User: How does this minibinder sit on its target, a HEAT repeat-containing protein from Actinoplanes?

Target: MTTPEDILATTAWGDLEDAYGSAEDLPGLLQPLLNGETAGFAAAMHTLTWNLTHQGNLYSATLPAARYVVAVLTDPRTKAGKAAMLSWLNVLAGSAIEFEEFDNEPDADAVREAIPSFYPAVAANFEHPNPVVRVAARRAALTMLDRPGLEHERAAAAPHLLAEPELLTDSEQGVVRAAVAGWEA

Starting binder: MSAKEIKKFIFREFKRTFYESLDKAYKNGKLTAEDFVEELSKFTFLRYALRRVVKKLLKKEEK

Reply: It uses two helices. The first runs from the target's E101 and F102 past Q55 to W50 and H46. The second sets V37 against the target's M45 and W88, S41 against N90, and F45 against L142 and V175. Every structure and binding outcome here is a computed prediction, with nothing measured.

User: What does K7Y/V37F do in the first round?

Reply: It is predicted to impair binding, and no reliable bound arrangement emerges. Tyrosine cannot keep K7's salt bridge to the target's E101, and phenylalanine may crowd V37's niche among the target's M45, A84, S87 and W88. The starting design remains the baseline.

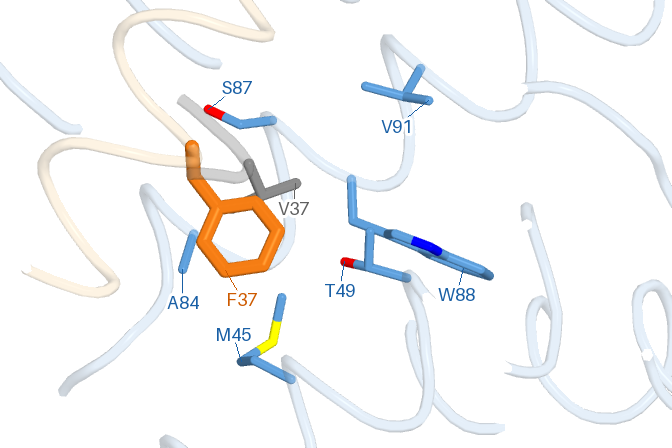
V37F near the target's M45, A84 and W88, with the old side chain gray, the new one orange and target residues blue. Dashes in these pictures mark polar contacts in a single prediction; some don't hold up in repeat predictions, and the text doesn't count them.

User: And D23F/E34M?

Reply: This pair is predicted to impair binding too, leaving the binder's placement uncertain. D23 lies against the target's W50, and E34 against F41 and A84. Those neighbors look hospitable to hydrophobic replacements, so the contacts offer no explanation. Neither mutation stays.

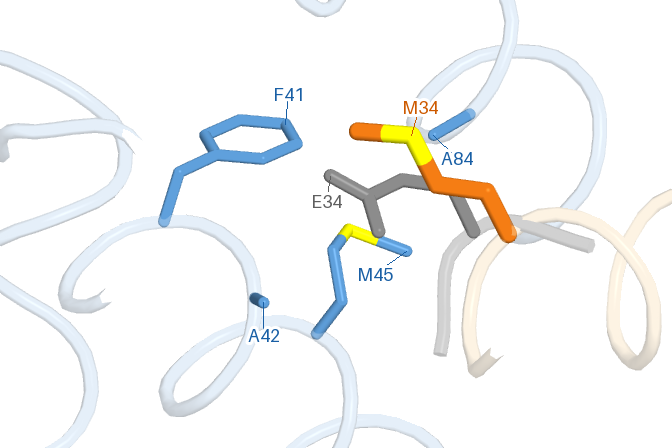
E34M beside the target's F41 and A84.

User: What about F36Y alone?

Reply: It is predicted to improve binding greatly and becomes the baseline. Both rings rest on the target's T49 and W50. Elsewhere, binder K15 gains a hydrogen bond to the target's G56 backbone and D23 gains one to Q55, while T44 leaves N90. The added hydroxyl has no evident partner, so it may help by reseating the first helix.

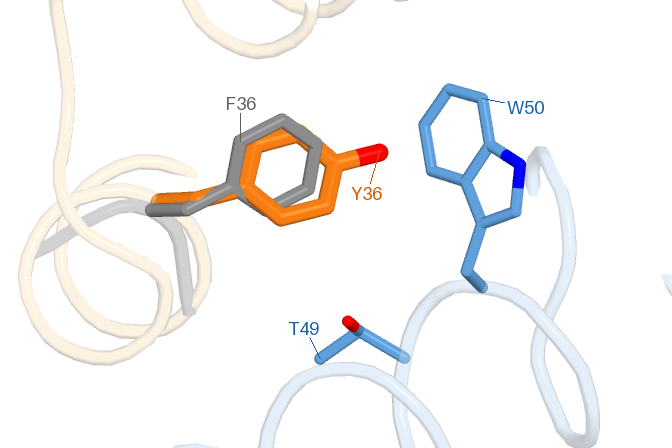
F36Y against the target's T49 and W50.

User: How does F11M/K42E fare?

Reply: The pair is predicted to improve binding and is carried forward. M11 keeps phenylalanine's contacts with the target's E98, F99 and F102, and binder K8 gains a salt bridge to D103. Glutamate at 42 may suit the target's positive R139 better than lysine does, though it also lies near negative E172. The credit cannot be divided.

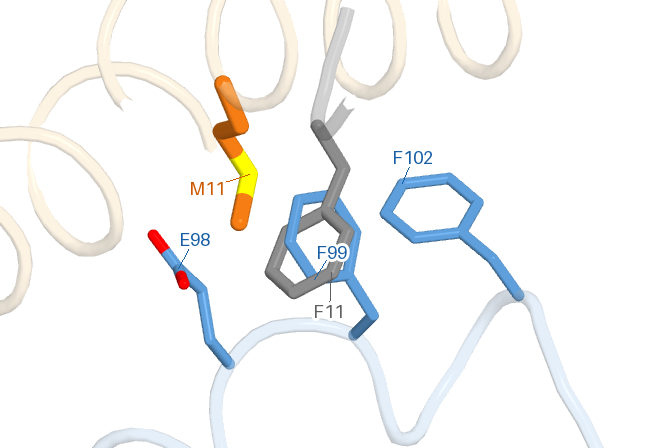
F11M among the target's E98, F99 and F102.

User: What happens with R12F/E38A?

Reply: Predicted binding hardly changes, so the baseline stands. F12 still touches the target's F99, but both R12's and K8's salt bridges to D103 disappear, suggesting they are dispensable. Binder E38 only grazes the target's S87 and R139, so alanine gives up little.

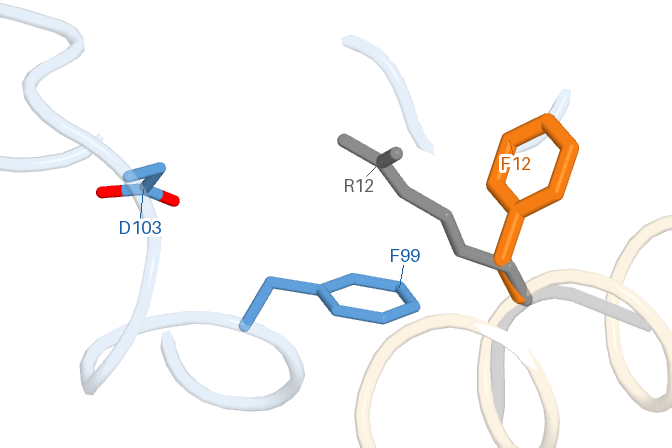
R12F near the target's F99 and D103.

User: And Y26P/Y48I?

Reply: They are predicted to impair binding severely and are dropped. P26 loses tyrosine's hydrogen bond to the target's H46 and its contact with W50, and proline may distort the first helix. Y48 lies against the target's L142 and V175 and hydrogen-bonds to D146, whereas I48 meets G94 and E98 instead. Either loss could matter.

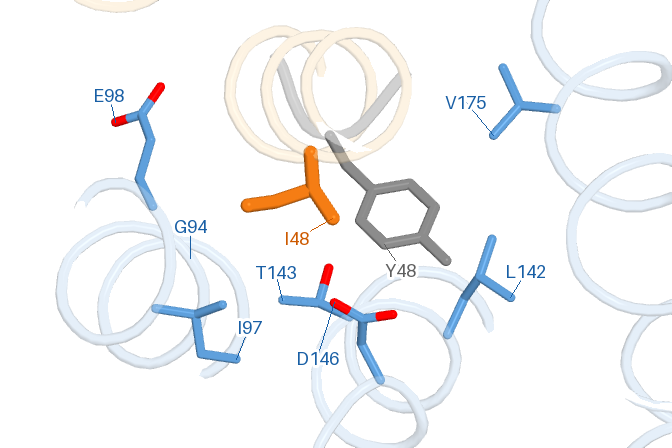
Y48I with the target's G94, E98, L142, D146 and V175.

User: What comes of Y36H/R51Y?

Reply: The combination is predicted to impair binding and is set aside. The smaller H36 keeps the target's W50 but loses T49. Y51 trades arginine's salt bridge to the target's E101 for a hydrogen bond and leaves I97 and E98. Positive charge probably suits this acidic stretch, though the two effects are entangled.

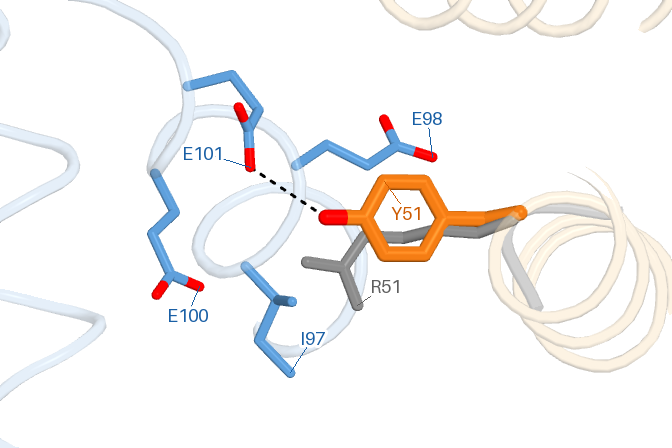
R51Y near the target's I97, E98 and E101.

User: How about K4R/F45I?

Reply: Together they are predicted to improve binding substantially, giving a new baseline. R4, like lysine, hydrogen-bonds to the target's E101 backbone and touches F102. I45 retains the target's R139, L142, E172 and V175 but loses V176, while binder Y48 gains T143. A more compact side chain may let the second helix settle closer.

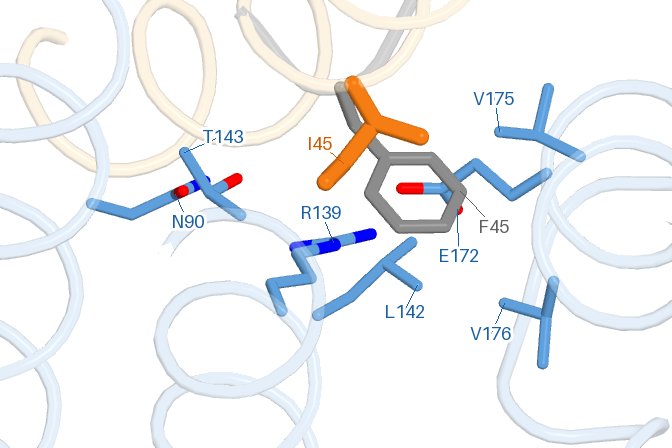
F45I among the target's R139, L142, E172 and V175.

User: What does Y19N/Y36D do?

Reply: It is predicted to impair binding sharply and is not kept. N19 still touches the target's Q55 but loses G56, including the backbone hydrogen bond. D36 only brushes the target's T49 and W50. Short polar side chains probably cannot cover the surface these tyrosines do.

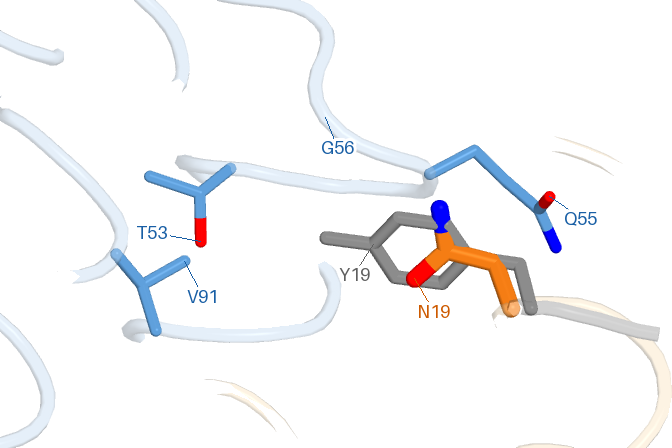
Y19N beside the target's Q55 and G56.

User: And V37L by itself?

Reply: Leucine is predicted to impair binding, so valine stays. L37 keeps the target's A84, S87 and W88 but loses M45 and T49, and binder A33, E34 and L40 lose contacts too. New salt bridges from binder E38 and E42 to the target's R139 do not compensate. As the earlier pair containing V37F also suggests, this niche seems sized for valine.

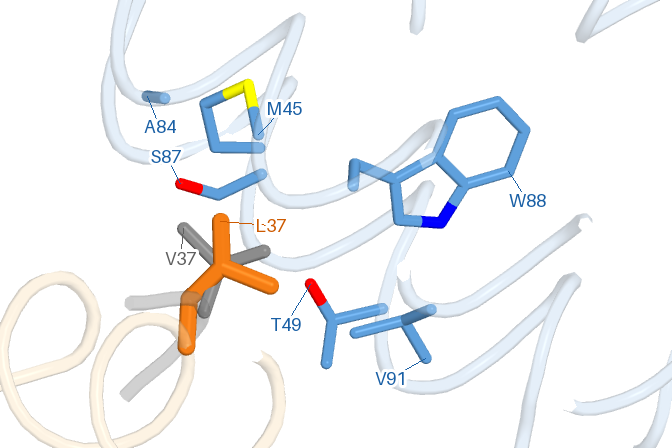
V37L among the target's M45, T49, A84, S87 and W88.

User: What about R12L?

Reply: Predicted binding is essentially unchanged, and the baseline keeps R12. Arginine and leucine both rest on the target's F99, as phenylalanine does, so this position appears tolerant.

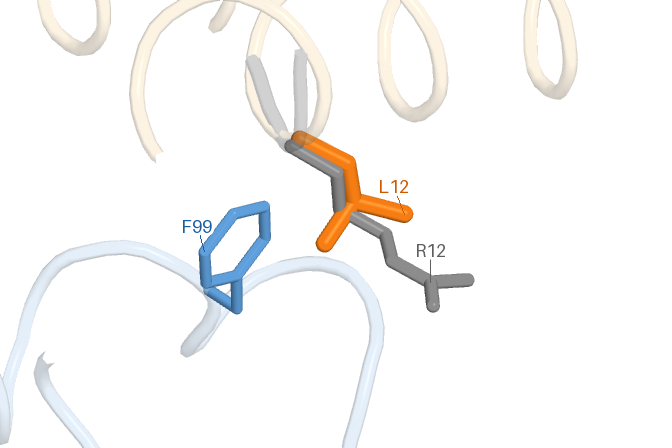
R12L next to the target's F99.

User: How does L40F/V54L turn out?

Reply: It is predicted to impair binding considerably and is discarded. F40 touches the target's V91 instead of T49. L54 loses valine's contact with the target's F102, and binder M11 loses that ring too. The extra bulk may disturb the fit at either site.

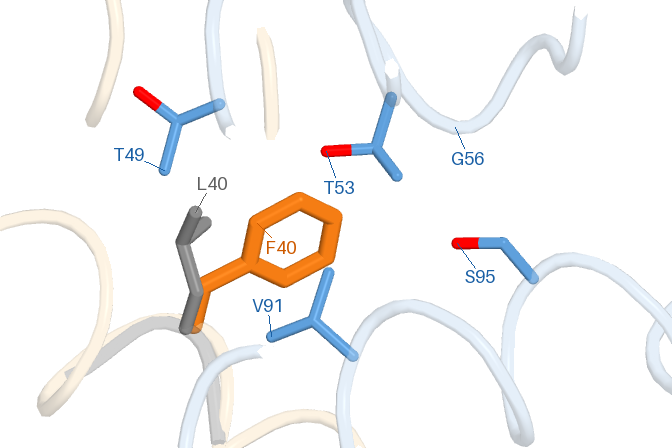
L40F near the target's T49 and V91.

User: And K15E/L58A?

Reply: These are predicted to impair binding heavily, so the baseline holds. Binder K15 makes only glancing contacts, but glutamate there puts negative charge near the target's E98. A58 no longer reaches the target's F102, which binder R4 and K8 also leave. Repulsion and lost hydrophobic cover are both plausible causes.

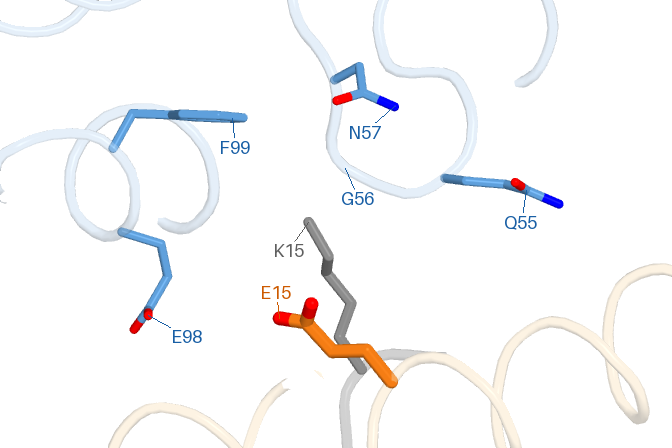
K15E near the target's Q55, G56 and E98.

User: What is the effect of R4K/L22V?

Reply: Predicted binding stays about level, and neither mutation is adopted. K4 keeps the target's F102 but here lacks the hydrogen bond to E101. Neither residue at binder position 22 engages the target consistently. This hints that F45I drives the gain from K4R/F45I, although it is never tested alone.

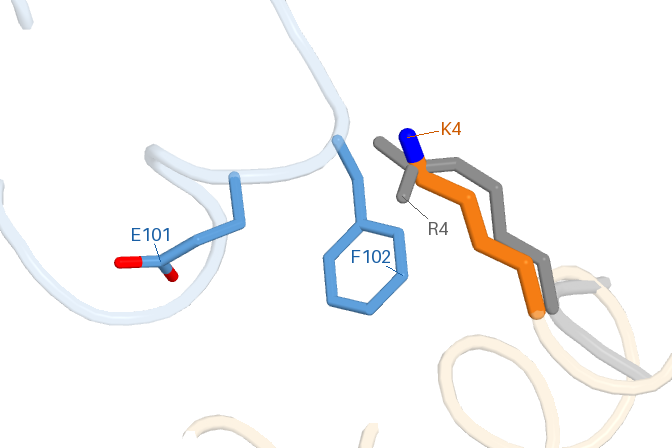
R4K beside the target's E101 and F102.

User: And R4N/L58F?

Reply: The pair is predicted to impair binding and is left out. N4 loses the target's F102 and the backbone hydrogen bond to E101, which it now only skims. F58, despite its size, fails to keep leucine's contact with F102. Length at 4 and shape at 58 may both matter.

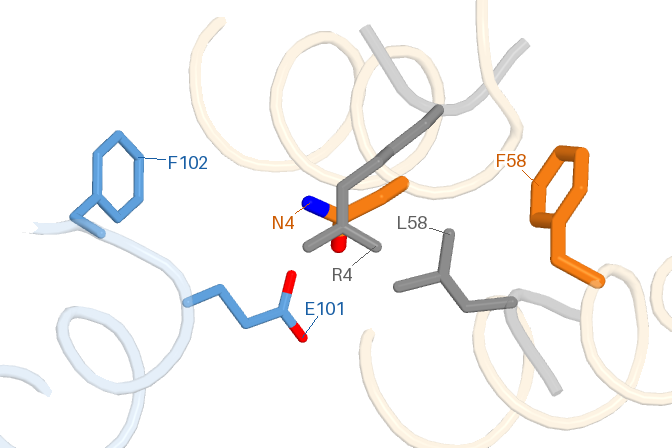
R4N/L58F near the target's E101 and F102.

User: Which design is best overall?

Reply: The one carrying K4R/F11M/F36Y/K42E/F45I, which has a confidently modelled interface and is predicted to bind far better than the start.

Final binder: MSAREIKKFIMREFKRTFYESLDKAYKNGKLTAEDYVEELSEFTILRYALRRVVKKLLKKEEK

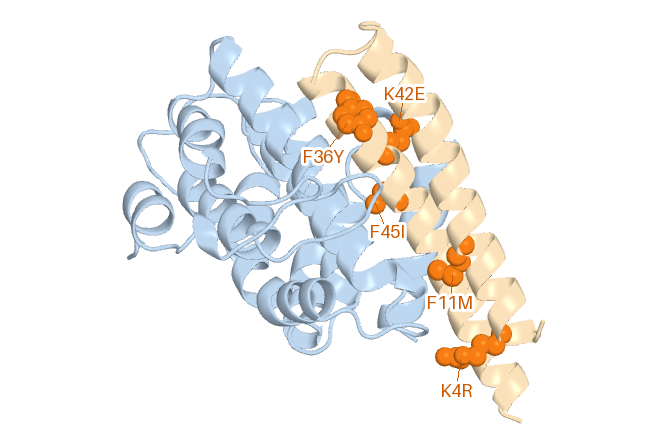
The whole final complex, with the target pale blue, the binder pale orange and side chains that differ from the start as orange spheres.

User: What does this target want from a binder?

Reply: The predictions favor tyrosine at binder position 36, against the target's T49 and W50, and valine at 37, beside M45 and W88. These preferences rest on single mutations.

The rest comes from paired changes and is less certain. Favored designs have tyrosines at 19, 26 and 48, combining ring contact with hydrogen bonds to the target's G56, H46 and D146. They fit L40 against the target's T49 and I45 against L142 and V175, and surround its F102 with M11, V54, L58 and a long basic residue at 4. Binder R51 complements the target's acidic E98, E100 and E101, while positions 12, 22 and 38 appear permissive.

The predictions argue against extra bulk at 37, 40 or 54, replacing the tyrosines with smaller residues, proline in the first helix, and negative charge facing the target's E98.